# Antibody Fv designs against NifT

The target is protein NifT from Pseudomonadota: MPIVIFRERGADLYAYIAKQDLEARVIQIEHNDAERWGGAISLEGGRRYYVHPQPGRPVFPISLRATRNTLI

The starting Fv, with VH and VL each numbered sequentially: VH: EVQLVESGGGLVQPGGSLRLSCATSGFTFSNYYMSWVRQPPGKALEWLGFIEPERFSSTTEYSASVKGRFSISRDNSQSILYLQMNTLRAEDSATYYCARSAAPGIPIFYWGQGTSVTVSS VL: DIVMTQSPSSLAVSAGEKVTMSCKSSQSLLYSSTKLNLLAWYQQKPGQSPKLLIYWASTRNSGVPDRFTGSGSGTDFTLTINGVQAEDLAVYYCKQDYSLPTFGGGTKLELK

Predicted complex (target, then binder):
Amino acid sequence: MPIVIFRERGADLYAYIAKQDLEARVIQIEHNDAERWGGAISLEGGRRYYVHPQPGRPVFPISLRATRNTLI
Amino acid sequence: EVQLVESGGGLVQPGGSLRLSCATSGFTFSNYYMSWVRQPPGKALEWLGFIEPERFSSTTEYSASVKGRFSISRDNSQSILYLQMNTLRAEDSATYYCARSAAPGIPIFYWGQGTSVTVSS
Amino acid sequence: DIVMTQSPSSLAVSAGEKVTMSCKSSQSLLYSSTKLNLLAWYQQKPGQSPKLLIYWASTRNSGVPDRFTGSGSGTDFTLTINGVQAEDLAVYYCKQDYSLPTFGGGTKLELK
């Protein structure tokens, strides 16, 4: 599974995708609240990933394993 | 395919100025950090500075060795990176490389072939 | 600035031998929140631009042969070449990405 580094800058969250040498803004997170964070992740530019949800919002920056979602 | 091609090097007198260009292709230039790295003949590599992507207002950072004398800029519409070098000295003689980085703390995956600058009277 | 010290400055070995070179940083390169060591190794062959070999101390870049291995953590890092080949003749640089980047002085590899 590819390594993704999530980091904050200002009010935005960015994901660096190591396998692609690419960083993009996170525009949508399936679970994004105090009790649960993760699931389906959508990036600006159309790339999508899945990270296993965790209990609560992580401390950023964080390195996580992700599966790329490239379905139609 | 990612390509970085430096140009504008040459012979210049001490105290002079020179502008280097790095023409880029094969990626969305405006989304990337860009850096300059130099190497004096027979010596180690030296990182000079970076310029942030358009989304971060293209702000710059410099090494202490060139801060105040060198200026990095970018033309996102033409996908060109620039290095303006002022008040040149003999110790600035080097091969200058253009480099692409995706984010802070990320290594340089792509380097240009370099352009040579010689500062000599 | 973080000072990067490489040793030895040069070494000569025969093809097929194991080579080990050192890179030491003046402060830890371990980024605690990501648990990554922000140290990369670059190879520069004569007359060529540098090429990324290893990043995050131990991750091989795509297309880099298995004979190249990076190890270490914190302040002490090692690049190992298991079974040196003629095409490995180069200068090897480490670089930290923990703060504003700095390179080590390089280790020149020569073949006998």

All structures and binding outcomes here are computational predictions, not measurements.

## 1. VH p.Phe56Tyr/p.Ile106Trp

The takeaway for VH p.Phe56Tyr/p.Ile106Trp is that predicted binding deteriorates sharply. In the reference, which is the starting Fv, Phe56 of CDR-H2 lies against the target's Arg9 and Tyr14, and Ile106 of CDR-H3 against its Tyr16. The variant cannot be placed reliably, so there are no new contacts to inspect. Both side chains grow and crowding is plausible, but we cannot blame either alone. Neither edit is kept.

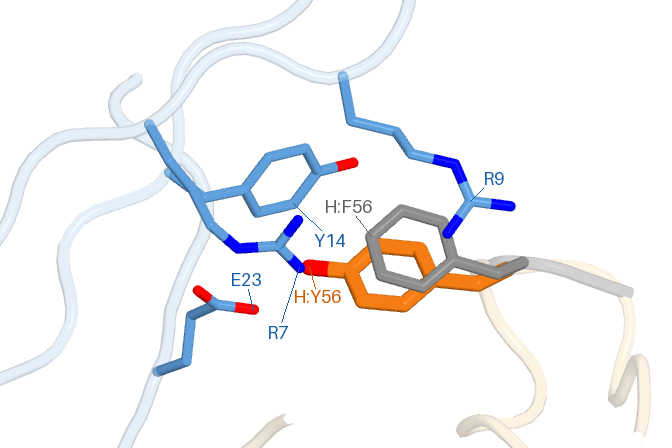
VH p.Phe56Tyr laid onto the reference pose near target Arg7, Arg9, Tyr14 and Glu23, with the old side chain gray, the new one orange and target residues blue. Here and below, any dashes link polar atoms that lie close in one sampled model; only those that persist from model to model count as bonds in the text.

## 2. VH p.Tyr32His/p.Ile106Leu

The predicted effect of VH p.Tyr32His/p.Ile106Leu on binding is unfavorable. Locally, little changes: His32 in CDR-H1 preserves the tyrosine's hydrogen bond to the backbone of target Asp21, and Leu106 still meets target Tyr16. Elsewhere the Fv picks up the target's Ala18 and Ser63, while VH Ala103 and Pro104 lose its Glu23 and Arg7, respectively. That suggests a shift in seating, without clearly explaining the decline. The reference stands.

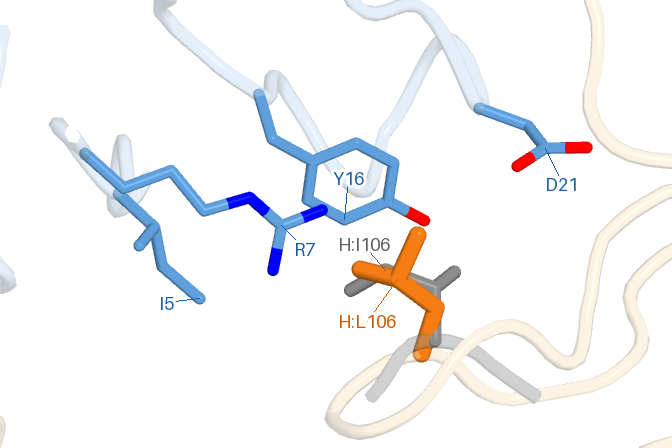
VH p.Ile106Leu with target Ile5, Arg7, Tyr16 and Asp21.

## 3. VH p.Ile106Ala

With VH p.Ile106Ala, the modelled interface is likely better than that of the reference. Alanine still reaches target Tyr16, and now VH Ala103 does too, while VL Tyr55 gains contact with target Ala18. My inference is that removing bulk lets CDR-H3 settle around the tyrosine ring, which also fits the poorer designs carrying leucine or tryptophan here. This design becomes the reference.

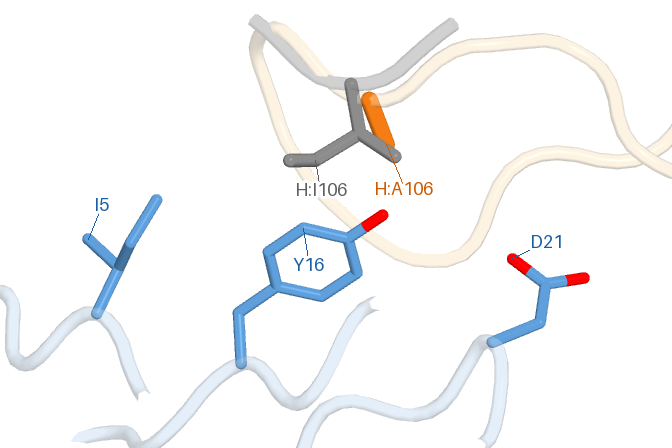
VH p.Ile106Ala with target Ile5, Tyr16 and Asp21.

## 4. VH p.Pro107Arg

Variant VH p.Pro107Arg behaves in the prediction as a severely compromised binder. Pro107 in CDR-H3 only grazes target Tyr16, yet with arginine no trustworthy pose emerges. Proline restricts the backbone and may hold the loop in shape; alternatively, a long, charged side chain may simply not fit. The proline stays.

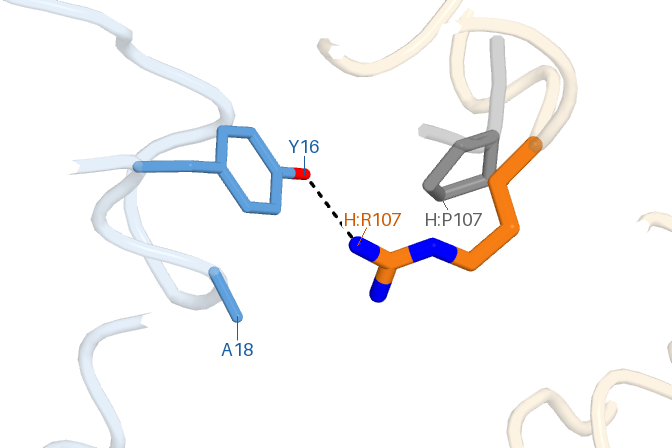
VH p.Pro107Arg with target Tyr16 and Ala18.

## 5. VH p.Phe109Asn / VL p.Tyr55Val

As for VH p.Phe109Asn / VL p.Tyr55Val, predicted binding suffers. At the base of CDR-H3, Asn109 replaces aromatic packing against target Asp21 with a hydrogen bond. In the VL framework, Val55 fails to maintain the tyrosine's contact with Ala18, a helical residue of the target. One new hydrogen bond apparently cannot make up for the loss of two rings, though their shares are unresolved. Both edits are dropped.

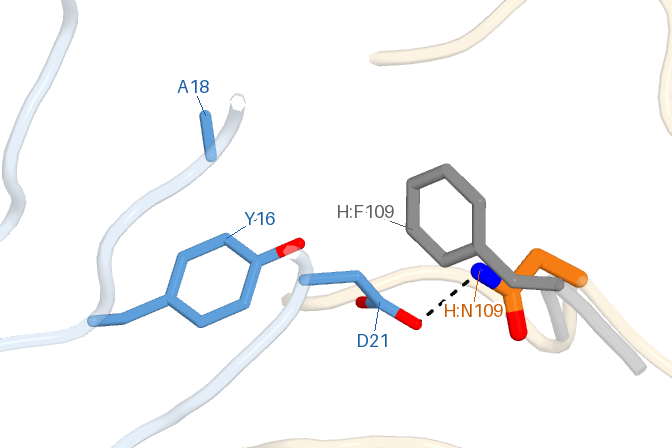
VH p.Phe109Asn with target Tyr16, Ala18 and Asp21.

## 6. VL p.Thr34Ser/p.Trp56Lys

The upshot of VL p.Thr34Ser/p.Trp56Lys is a steep fall in predicted binding. Thr34 in CDR-L1 rests on the target's Pro61, Ile62 and Ser63, with a backbone hydrogen bond to Ser63; serine retains only the packing against Ser63. Trp56 in CDR-L2 covers the target's Ile3, Ile5, Tyr16 and Ala18, whereas lysine merely brushes Ala18. The hydrogen bond from VH Tyr33 to target Arg7 also disappears. Both edits uncover largely nonpolar surface, the likely cost, and neither is retained.

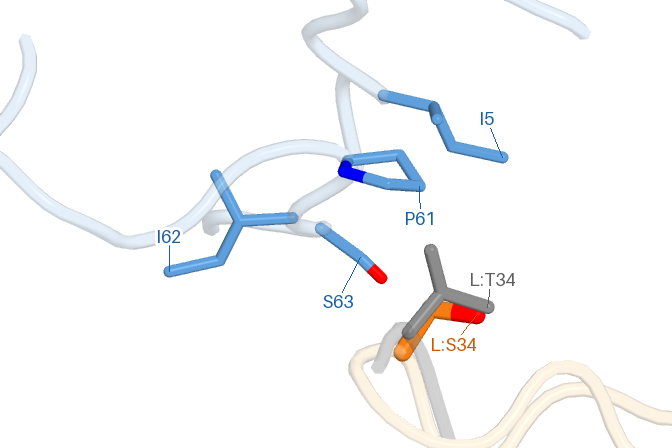
VL p.Thr34Ser with target Ile5, Pro61, Ile62 and Ser63.

## 7. VH p.Tyr32Phe / VL p.Thr34Ala

For VH p.Tyr32Phe / VL p.Thr34Ala, the computed effect on binding is unfavorable. Lacking the hydroxyl, Phe32 loses the hydrogen bond to target Asp21 and hardly contacts it. Ala34 keeps the backbone bond to target Ser63 and the packing on Ile62, but no longer packs against Pro61 or Ser63. VH Tyr33 again lets go of target Arg7. Either edit could account for the decline, and the reference is unchanged.

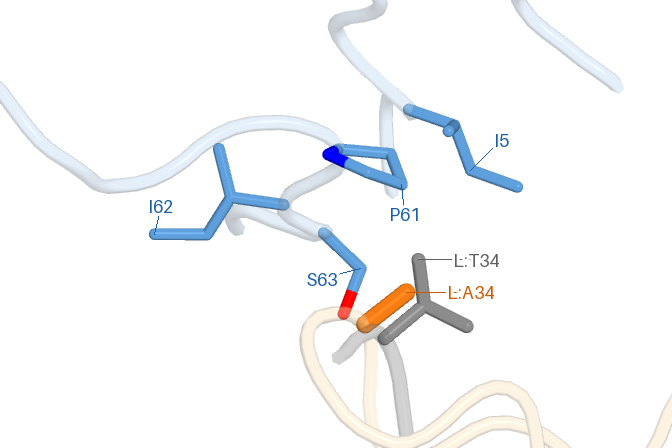
VL p.Thr34Ala with target Ile5, Pro61, Ile62 and Ser63.

## 8. VL p.Trp56Phe

The predicted interface of VL p.Trp56Phe is likely on a par with that of the reference. The smaller ring gives up target Tyr16 but still covers Ile3, Ile5 and Ala18, and VL Leu36 gains target Ser63. Set beside the lysine design, this suggests that the patch needs a broad hydrophobic face, which either ring supplies. The bond from VH Tyr33 to target Arg7 is lost at no evident cost. With nothing gained, tryptophan remains.

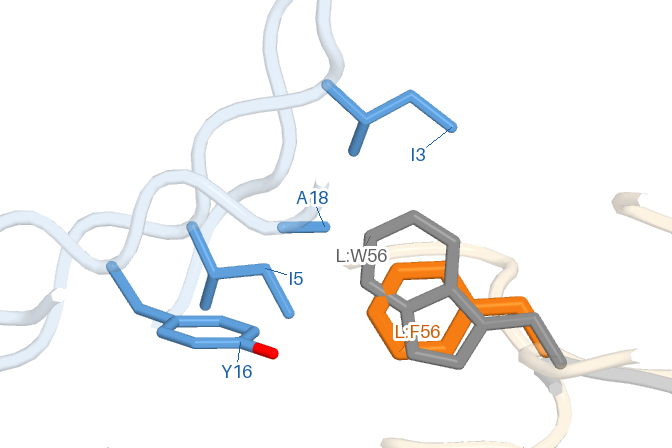
VL p.Trp56Phe with target Ile3, Ile5, Tyr16 and Ala18.

## 9. VH p.Ala103Phe / VL p.Tyr31Met

Variant VH p.Ala103Phe / VL p.Tyr31Met comes out as a weaker predicted binder. Phe103 in CDR-H3 keeps alanine's contacts with the target's Tyr16 and Glu23 and extends to Ile5 and Arg7, while neighboring VH Pro104 loses Arg7. In CDR-L1, Met31 does not sustain the tyrosine's packing on target Pro61. The phenyl ring may displace its own loop, but the pairing leaves that uncertain. Both edits are set aside.

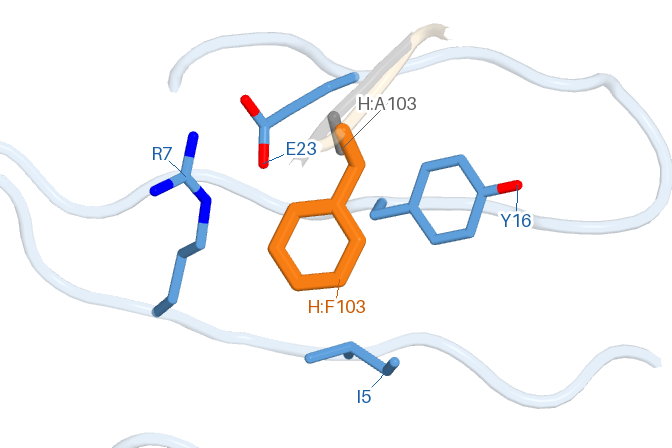
VH p.Ala103Phe with target Ile5, Arg7, Tyr16 and Glu23.

## 10. VH p.Ala103Gly

With VH p.Ala103Gly, binding is expected to suffer. Without the methyl group, the residue loses target Tyr16 and scarcely reaches Glu23; added packing of VH Tyr32 on target Asp21 does not compensate. Glycine may also loosen the loop. Taken with the phenylalanine design, this suggests a space sized for about a methyl, and alanine stays.

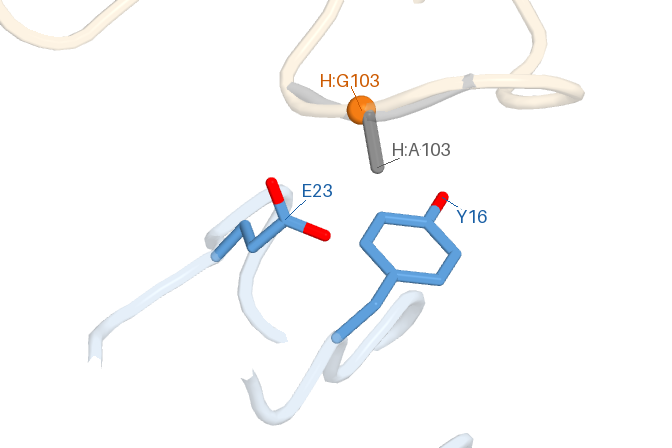
VH p.Ala103Gly with target Tyr16 and Glu23.

## 11. VH p.Phe56Glu

The takeaway for VH p.Phe56Glu is that predicted binding deteriorates. Glutamate forms salt bridges with the target's Arg7 and Arg9 and still lies along Arg9, but abandons Tyr14. Meanwhile, VH Glu52 loses its own bridge to Arg9, VH Tyr33 its bond to Arg7, and VL Tyr31 its contact with target Pro61. The new carboxylate seems to compete with existing partners while sacrificing aromatic packing. Phenylalanine is retained.

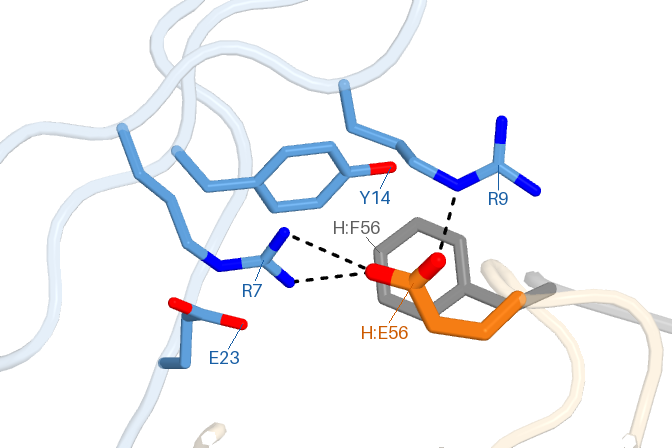
VH p.Phe56Glu with target Arg7, Arg9, Tyr14 and Glu23.

## 12. VL p.Tyr31Asp/p.Thr34Ile

The predicted effect of VL p.Tyr31Asp/p.Thr34Ile on binding is favorable. Isoleucine is β-branched like threonine, but larger and nonpolar. It keeps the packing on the target's Pro61, Ile62 and Ser63 and the backbone bond to Ser63, and also reaches Ile5. Asp31 loses target Pro61 and finds no stable partner. VL Ser33 drops its hydrogen bond to the Pro61 backbone, and VH Tyr33 and Pro104 release target Arg7. Added hydrophobic burial is a plausible explanation, although neither edit is isolated. Both go into the new reference.

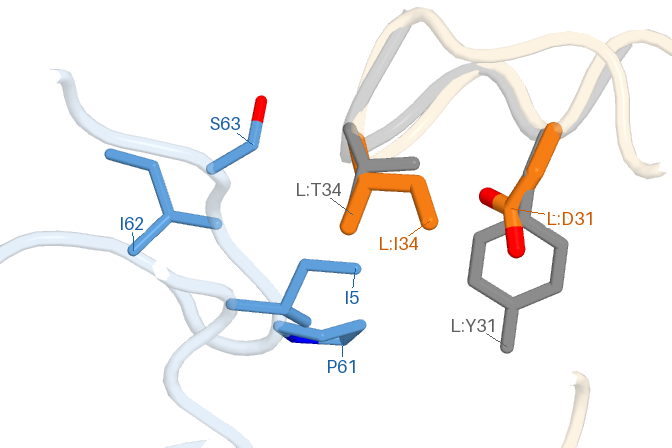
VL p.Tyr31Asp/p.Thr34Ile with target Ile5, Pro61, Ile62 and Ser63.

## 13. VH p.Glu52Phe

For VH p.Glu52Phe, the modelled interface is likely worse than that of the reference. Glu52 in CDR-H2 forms a salt bridge with Arg9 on a target strand, whereas phenylalanine makes no persistent contact. The simplest reading is that a useful charge pair is removed with nothing in return. Glutamate stays.

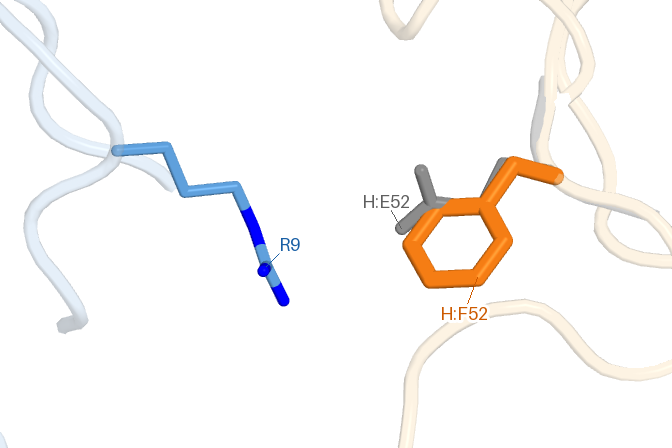
VH p.Glu52Phe with target Arg9.

## 14. VH p.Phe56Trp/p.Ala102Asn

Variant VH p.Phe56Trp/p.Ala102Asn is predicted to be a much poorer binder. Trp56 preserves the packing against the target's Arg9 and Tyr14. In CDR-H3, however, Ala102 nestles against the target's Tyr16, Asp21 and Leu22, and asparagine holds none of these contacts. I suspect that a larger, polar group cannot occupy this snug site, but tryptophan may contribute too. Neither edit is carried forward.

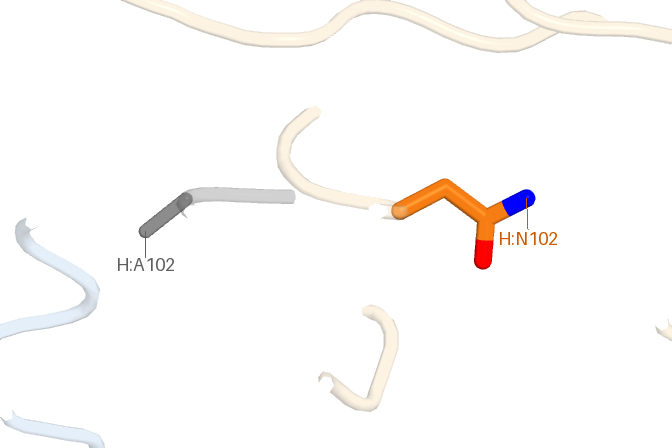
VH p.Ala102Asn, with the earlier binder laid onto the new pose and no target residue close enough to be drawn.

## 15. VL p.Ile34Ser

When it comes to VL p.Ile34Ser, predicted binding suffers. Serine keeps the backbone hydrogen bond to target Ser63 but loses the packing on Ile5, Pro61, Ile62 and Ser63. Since Asp31 is present in both designs, this isolates position 34. Nonpolar bulk appears to matter here, consistent with the earlier serine and alanine designs. Isoleucine is kept.

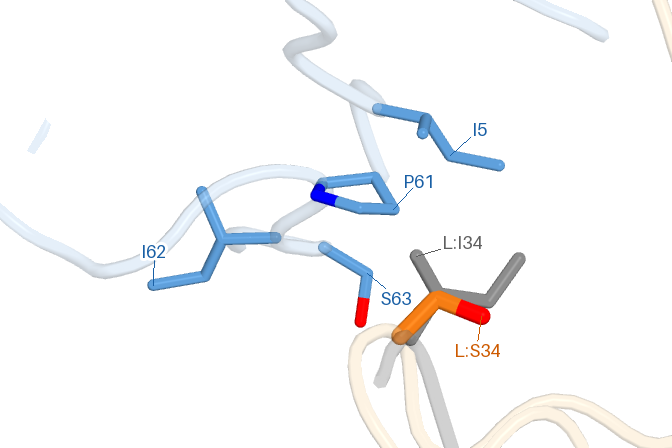
VL p.Ile34Ser with target Ile5, Pro61, Ile62 and Ser63.

## What NifT wants from a binder

The best design overall is design 12, carrying VH p.Ile106Ala and VL p.Tyr31Asp/p.Thr34Ile. Its modelled pose is confident, and its predicted binding is far better than that of the starting Fv.

Its sequence is: VH: EVQLVESGGGLVQPGGSLRLSCATSGFTFSNYYMSWVRQPPGKALEWLGFIEPERFSSTTEYSASVKGRFSISRDNSQSILYLQMNTLRAEDSATYYCARSAAPGAPIFYWGQGTSVTVSS VL: DIVMTQSPSSLAVSAGEKVTMSCKSSQSLLDSSIKLNLLAWYQQKPGQSPKLLIYWASTRNSGVPDRFTGSGSGTDFTLTINGVQAEDLAVYYCKQDYSLPTFGGGTKLELK

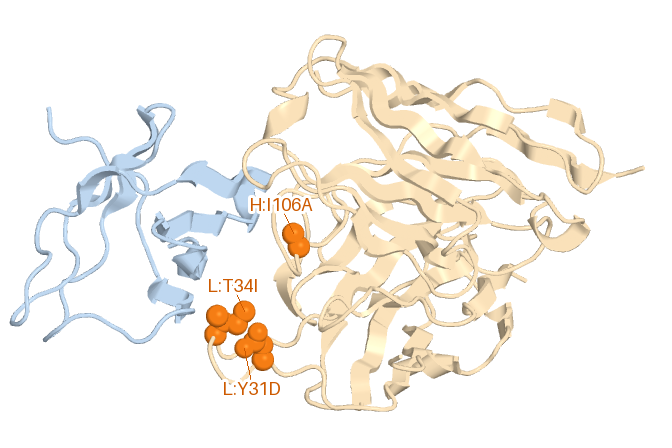
The whole final complex, with the target pale blue, the binder pale orange and side chains that differ from the start as orange spheres.

Around the target's Tyr16, the predictions favor a compact CDR-H3: alanine at VH 102, 103 and 106, with Pro107 preserved. On the target's nonpolar strand surface they favor more bulk, with isoleucine at VL 34 spanning Ile5 and Pro61 to Ser63, and tryptophan or phenylalanine at VL 56 covering Ile3, Ile5 and Ala18. The rings of VL Tyr55 and VH Phe109 also contact Ala18, though they were only changed together.

Toward the target's Arg9 and Tyr14, the predictions favor VH Glu52 for the charge and VH Phe56 for packing. Target Asp21 takes a backbone hydrogen bond from VH Tyr32 and a salt bridge from VH Arg100, while target Glu23 pairs with VH Arg55; neither arginine was varied. Contacts with target Arg7, and those of VL 31, appear dispensable.

The predictions argue against enlarging the CDR-H3 alanines, trimming VH Ala103 to glycine, shrinking VL 34, or trading an interface ring for a polar or charged group, even when that creates a new hydrogen bond or salt bridge. The exception is VL 31, where aspartate is tolerated alongside Ile34.